Interviewer: The target is an acetyl-CoA C-acyltransferase domain protein from Actinomycetes.

Target sequence: MFKDQIVDAAYAEAGIGPEDISLAEVYDLSTALELDWYEHLGLCAKGEGEQLLRSGATTVGGRVPVNASGGLACFGEAIPAQAIAQVCELTWQLRGQAGDRQVEGARVGITANQGLFGNGSSVIVAR

Starting minibinder: SNEEARQAAKLDLLERILPILPHVMSGEYDPEREADRAARRRVMDLMMRLAALIPGPSAIRLN

Folding the sequences together gives this model.
């Protein structure tokens, strides 16, 4: 599946695995989409996305916060811009510049998105 | 190397986007102001350029 392929390639390029991820930004048109990304990012086993959400692990203050930005980029119709906005949020987080959204211990972030006119992307940002 | 040059280009574009994007995304953005519209056009252009450098898997190393 293409989501696994782009994520696995990002981990391989960065030389890290899901256990290294401090936070993530995913394209989440719905809760179901968000849960699907948890599994493809390797934050939990396949089929366990709902359990991960219910545990609080993906909230701010959890083990691996997802979408501390609030999730949806204001550039929705410019899909490449959405992907870059995710990178920007991770950059602010890693630099301690996220203000009241700040994730404690942010060190390595990963993006996940799905474009309408092209392939999705997954980018790892690390300090 | 080619990989080092790509990483430097990605970082350069990212650094140019970061100071502009907060205002464009904020509630202070005013579409009736030419300066605000110009800032949005510039940040969109920079974001498209950065996106063109991220084909498939990618990583960005900060500092």
């Amino acid at each position: 599946m293409f989501k696994d392929q782009i994520v696995d390639a990002a981990y391989a390029e960065a030389g890290i695995g899901p256990e290294d991820i401090s936070l993530a930004e995913v394209y989440d048109l719905s809760t179901a989409l968000e849960l699907d990304w948890y599994e493809h990012l390797g934050l939990c086993a396949k089929g366990e996305g709902e359990q991960l959400l219910r545990s609080g692990a993906t909230t701010v203050g959890g083990r691996v916060p997802v979408n501390a930005s609030g999730g949806l980029a204001c550039f929705g119709e410019a899909i490449p811009a959405q992907a870059i906005a995710q990178v920007c949020e991770l950059t602010w987080q890693l630099r301690g510049q996220a203000g009241d959204r700040q994730v404690e211990g942010a060190r390595v972030g990963i993006t996940a998105n799905q474009g309408l006119f092209g392939n999705g992307s997954s980018v790892i940002v690390a300090r | 190397s080619n990989e080092e040059a790509r990483q430097a280009a990605k970082l350069d574009l990212l650094e140019r986007i970061l100071p502009i994007l907060p205002h464009v995304m904020s509630g202070e953005y005013d579409p009736e102001r030419e300066a605000d519209r110009a800032a949005r056009r510039r940040v969109m252009d920079l974001m498209m350029r950065l996106a063109a450098l991220i084909p498939g898997p990618s990583a960005i190393r900060l500092n």

Designer: Every structure here is computed, and every verdict on binding comes from those models rather than from measurement.

Interviewer: In the first round, do the binder mutations A51->K and I54->L strengthen its hold?

Designer: Yes, predicted binding strengthens, and both carry forward. K51, in the second helix, lies against target P80 and I84 as alanine did, and L54, in the following loop, keeps target V123. Lysine's longer stem may cover more nonpolar surface, but the partners are unchanged and neither mutation can be credited alone.

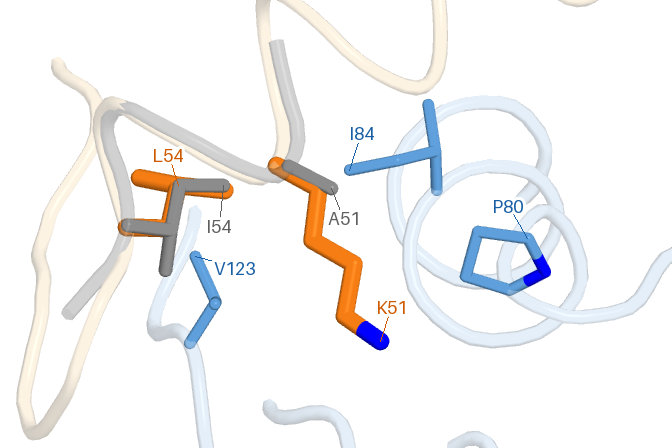
A51->K and I54->L beside target P80, I84 and V123, with old side chains gray, new ones orange and target residues blue. Dashes in these pictures mark polar contacts in a single prediction; the text goes by what most predictions agree on, which may be fewer bonds.

Interviewer: Tell me plainly whether L18->Y with R61->S helps or harms.

Designer: It harms predicted binding badly. L18, in the first helix, nestles against target C88, T91 and W92, while R61, on the binder's strand, only grazes target A14 and A126. The mutant has no reliable placement. Tyrosine may be too bulky, though both changes could contribute.

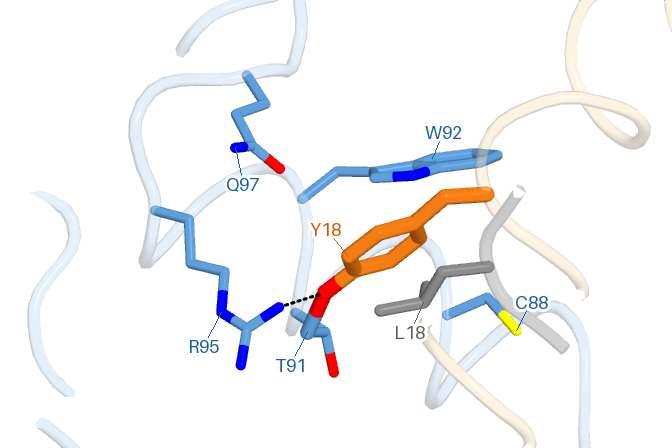
L18->Y with target C88, T91 and W92.

Interviewer: Do M25->F and L62->F hurt?

Designer: Yes, severely, in the prediction. M25, in the first helix, touches target C74 and F75, whereas phenylalanine finds no stable partner. Near the binder's end, F62 keeps leucine's contacts and adds target R127, which doesn't rescue the pair.

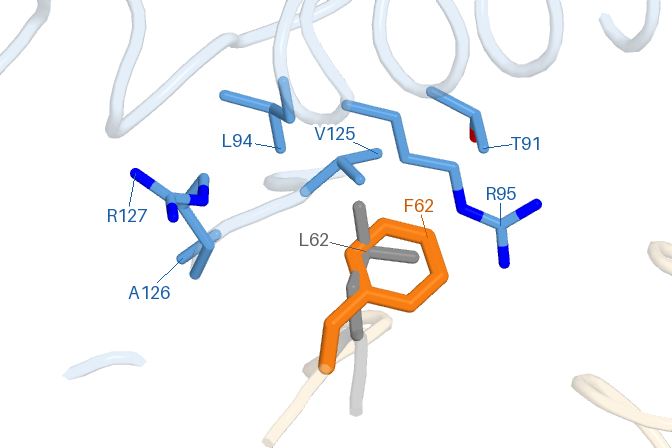
L62->F with target T91, L94, V125 and R127.

Interviewer: Do L14->V and E15->Y tighten the grip?

Designer: No, modelled binding gets far weaker, and the binder's position becomes uncertain. In the first helix, L14 rests on target V87 and T91, and E15 forms a salt bridge with target R95. Valine has less reach and tyrosine lacks the charge, so either could matter.

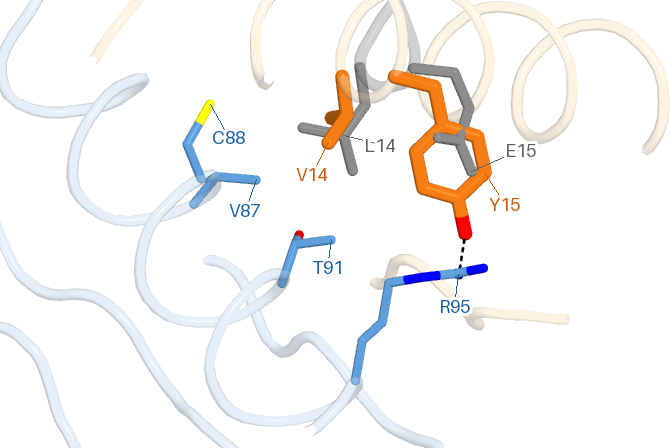
L14->V and E15->Y with target V87, T91 and R95.

Interviewer: Are L50->M and R61->L a help or a harm?

Designer: Neither, really, by prediction, so they aren't kept. M50, in the second helix, meets target I84 as leucine does, and L61 settles against target A126, which arginine only brushes. Both positions seem to tolerate these nonpolar replacements.

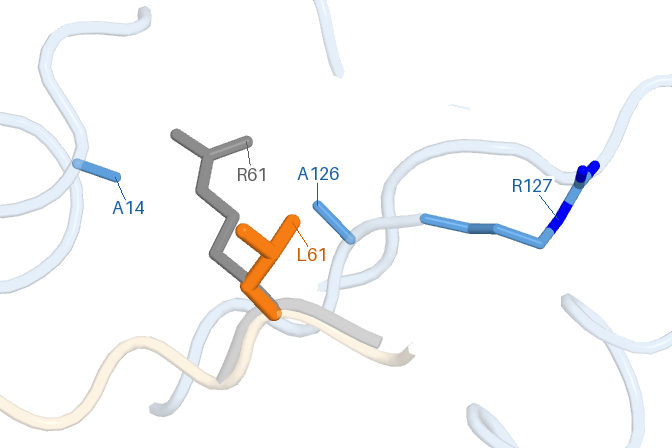
R61->L with target A14, A126 and R127.

Interviewer: Do G27->P and A59->V hurt binding?

Designer: No, they're predicted to help, and both join the best design so far. On the strand, V59 presses against target E13 and A14, which alanine hardly reaches, and binder S58 gains a backbone hydrogen bond to target S122. Valine generally suits strands. Loop residue 27 has no lasting target contact either way, though proline could contribute by stiffening the loop.

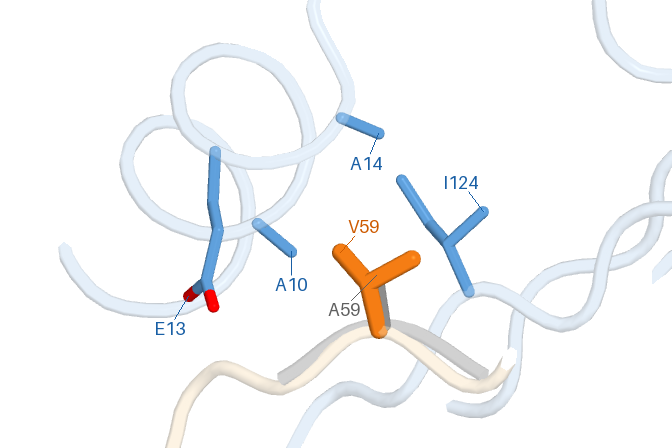
A59->V with target E13, A14 and I124.

Interviewer: Do L14->I and K51->Y strengthen binding?

Designer: No, it's computed to be much weaker. I14 keeps target V87 and T91, and Y51 adds target P80 and A83 to I84. But binder L18 loses target T91, and the new S58 bond disappears, suggesting the changed shapes shift the binder.

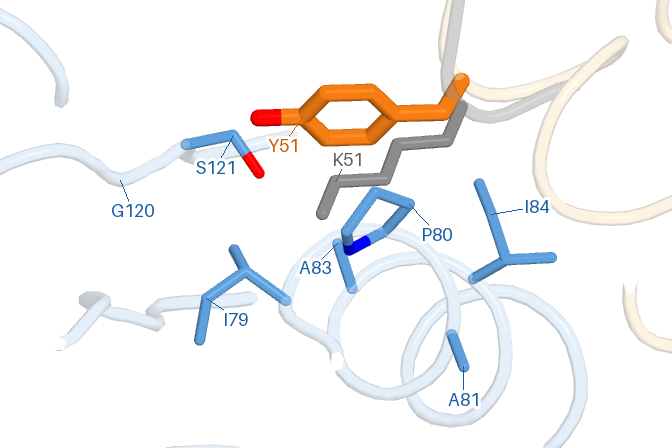
K51->Y with target P80, A83 and I84.

Interviewer: Plainly, does I17->E help or harm?

Designer: It does great harm in the model, leaving no dependable docking. I17, in the first helix, only skims target I84 and C88, yet a charge beside that nonpolar patch is probably costly. It might also disturb the binder's own core.

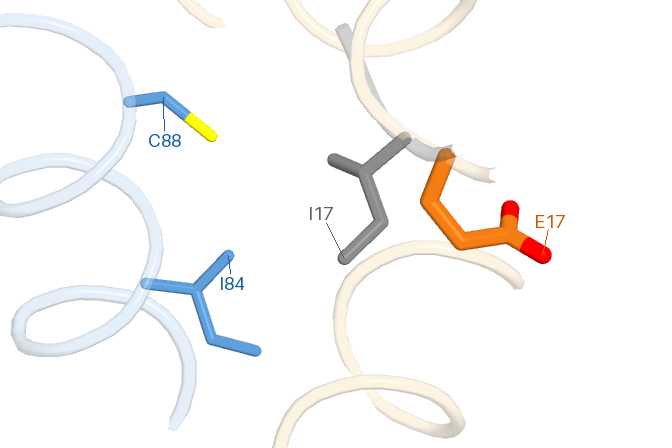
I17->E with target I84 and C88.

Interviewer: Does G56->R hurt?

Designer: Yes, predicted binding drops sharply. This loop glycine sits lightly by target G120, S121 and S122. Arginine contacts target N119 through S121 and hydrogen-bonds to G120's backbone, but binder L54 and S58 lose target V123, and S58 loses its S122 bond. A large side chain apparently displaces the strand's start.

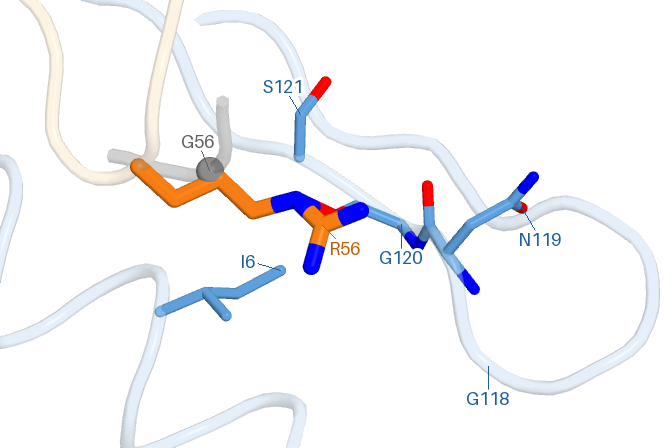
G56->R with target N119, G120 and S121.

Interviewer: Do E15->M and M47->R improve the hold?

Designer: No, it's predicted to be far weaker, with no trustworthy arrangement. The bridge to target R95 goes, and M47, which covers target A81 and I84 from the second helix, becomes charged. Both are plausible causes.

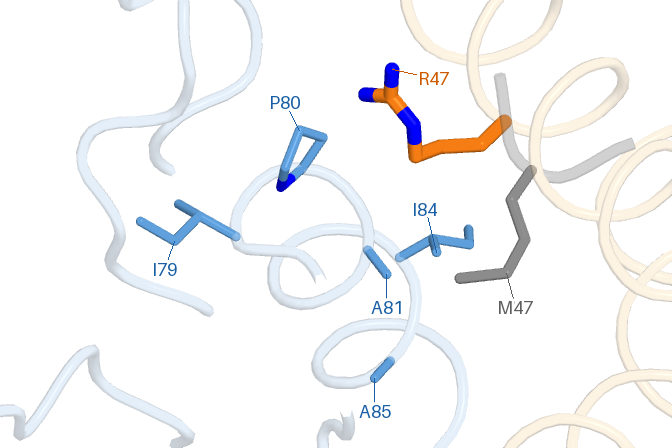
M47->R with target A81, I84 and A85.

Interviewer: Help or harm from E15->F and L62->I?

Designer: Harm, according to the prediction. F15 leans on target T91 and R95 but cannot form the salt bridge. I62 retains leucine's contacts and adds target R95 and R127. The added contact may not repay the lost charge pairing.

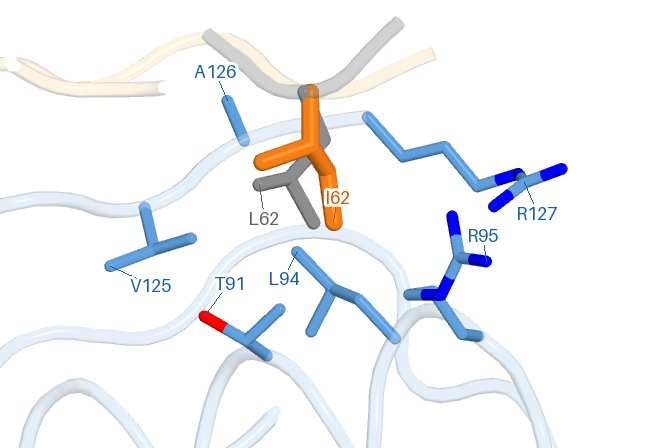
L62->I with target T91, L94, R95 and V125.

Interviewer: Do M47->F and P57->W damage binding?

Designer: Yes, heavily, as modelled. F47 still meets target A81 and I84. At the strand's start, W57 adds target I6 to proline's A9 and A10, while binder S58 loses target V123. Crowding is possible, but the contacts don't explain so large a drop.

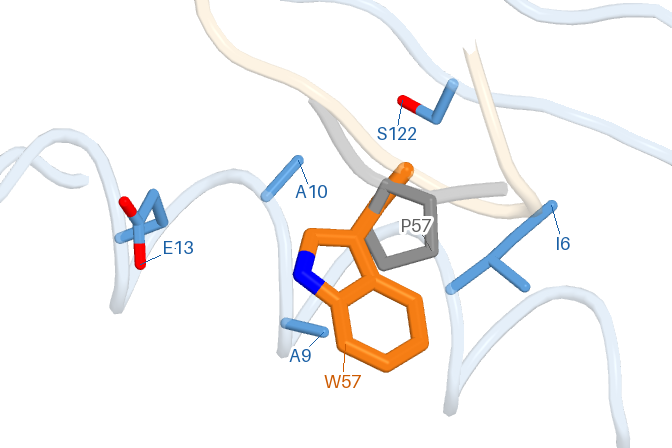
P57->W with target I6, A9 and A10.

Interviewer: Do L18->M and K51->A make it hold more firmly?

Designer: No, expected binding falls a long way. M18 keeps leucine's partners, but A51 leaves target I84 for F117, which binder M48 now touches too. That hints at a shifted second helix, without clearing methionine of blame.

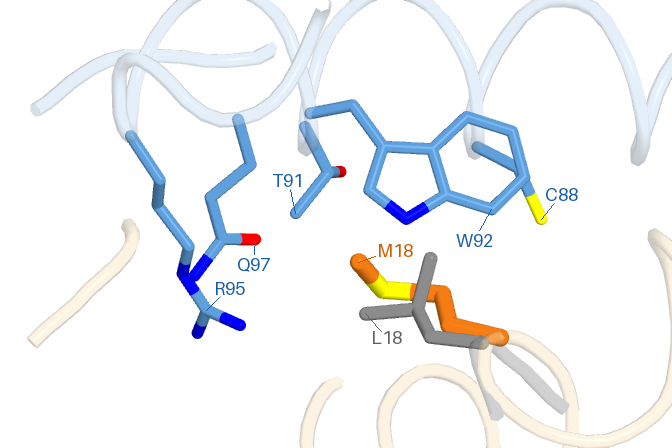
L18->M with target C88, T91 and W92.

Interviewer: Tell me whether L50->V with I60->F helps or harms.

Designer: It harms predicted binding greatly. V50 stays on target I84. On the strand, F60 keeps target V123 and its backbone bonds and adds target V87 and V125. Yet binder K51, L54 and P57 lose target I84, V123 and A10 respectively, so the ring may wedge its neighbours away.

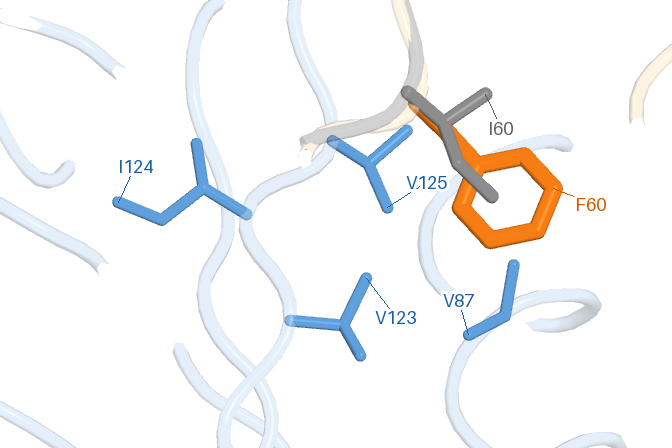
I60->F with target V87, V123 and V125.

Interviewer: Does P57->G hurt?

Designer: No, the model says it helps, and it's carried forward. Proline sits against target A9 and A10, while glycine only brushes that area. Less contact doesn't explain a gain, but a freer backbone may let the strand pair better with the target's.

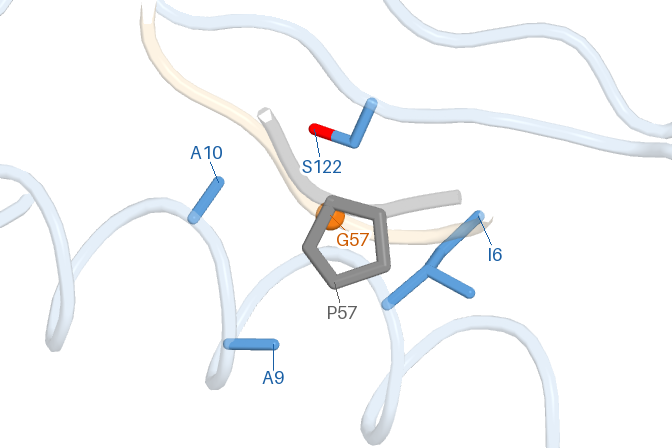
P57->G with target I6, A9, A10 and S122.

Interviewer: Does R40->E strengthen binding?

Designer: No, predicted binding stays roughly where it was, and arginine remains. Neither side chain at this second-helix position keeps contact with the target, which probably explains why reversing the charge matters little.

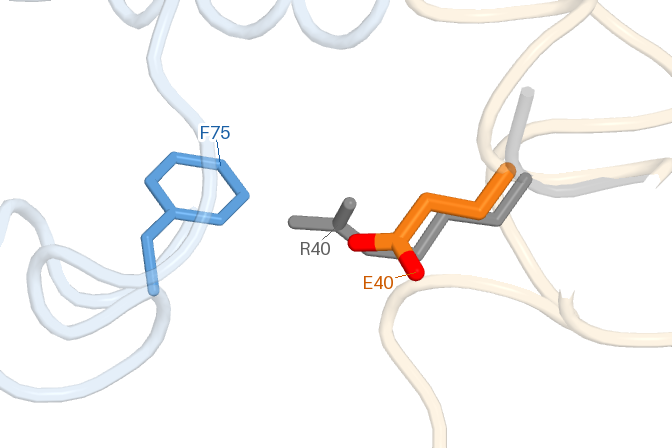
R40->E with target F75.

Interviewer: Do E15->D and L21->A help or harm?

Designer: They harm the computed binding. D15 preserves the bridge to target R95, but shortening L21, in the first helix, removes its contact with target C88. That gap is a likely cause, though aspartate is also shorter and less suited to helices.

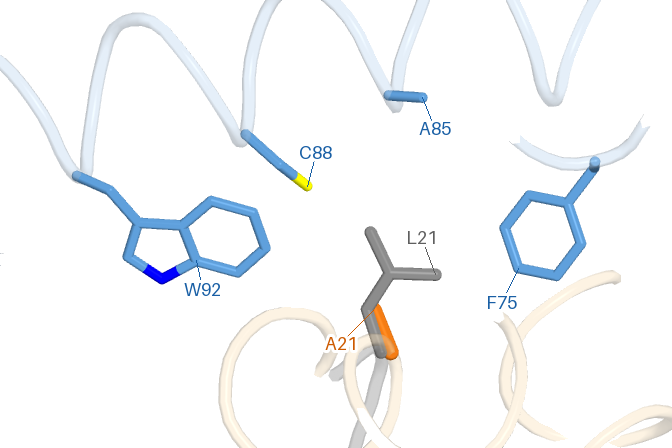
L21->A with target F75, C88 and W92.

Interviewer: Is binding hurt by P22->H and S58->K?

Designer: Yes, it's predicted to weaken. In the first helix, H22 scarcely reaches target W92, where proline rests. K58 gains target A10 and a backbone hydrogen bond to target E13, and keeps its I124 bond, but both it and binder G56 lose their bonds to target S122. The strand pairing seems to fray.

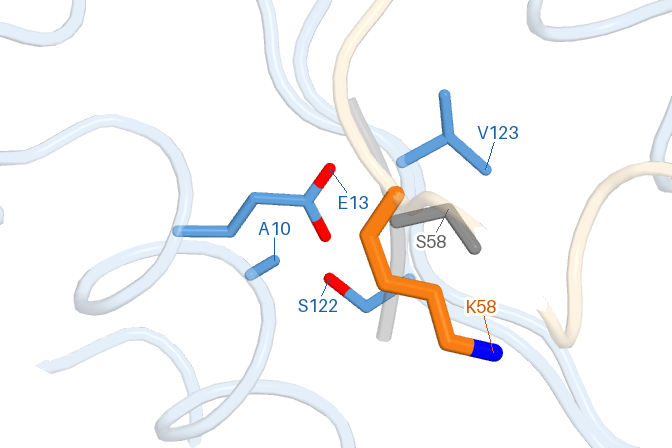
S58->K with target A10, E13 and S122.

Interviewer: Do L14->Y and L50->H strengthen the hold?

Designer: No, modelled binding is far weaker, with no convincing placement. These leucines cover target V87 and T91, and I84, respectively. Rigid, more polar rings may fit that surface poorly, though their effects can't be separated.

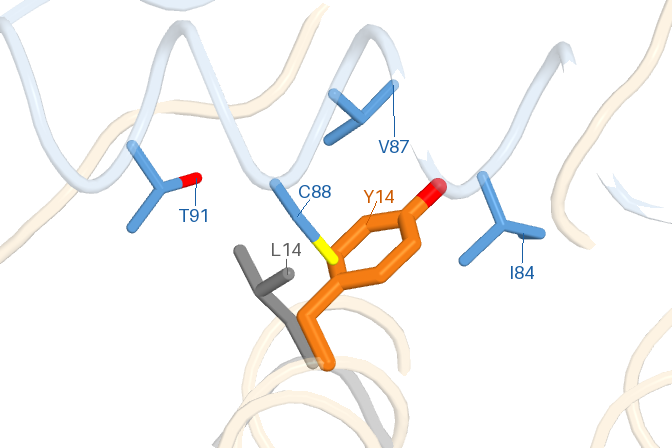
L14->Y with target I84, V87 and T91.

Interviewer: Which design comes out best overall?

Designer: The one carrying G27->P, A51->K, I54->L, P57->G and A59->V. Its predicted binding is far better than the starting design's, and its interface is modelled with confidence.

Final sequence: SNEEARQAAKLDLLERILPILPHVMSPEYDPEREADRAARRRVMDLMMRLKALLPGGSVIRLN

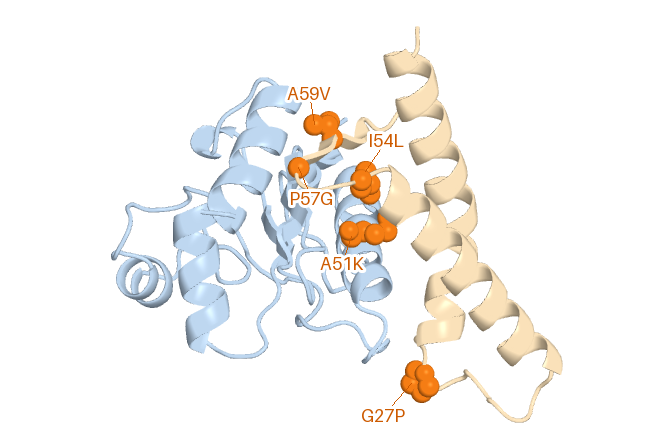
The final complex, with the target pale blue, the binder pale orange and changed side chains as orange spheres.

Interviewer: So what does this target want from a binder?

Designer: The predictions favor nonpolar side chains of moderate size against the target helix that runs from A81 to R95: binder L14, L18, L21, M47 and L50, with I17 alongside and P22 on target W92. They favor an acidic residue at binder 15 facing target R95, methionine at 25 by target F75, and lysine at 51, which lies along target A83 and I84 and hydrogen-bonds to N119's backbone.

They also favor backbone pairing of binder G56, S58, I60 and L62 with target S122, I124 and A126. Glycines suit 56 and 57, while L54, V59, I60 and L62 supply nonpolar contact around that strand.

Avoid charge at binder 17 and bulk at 56. Be wary of charge at 47, of trimming the leucines and of adding aromatic rings at the interface, though that evidence comes from paired mutations. Extra contacts at one position often come with losses nearby and weaker predicted binding.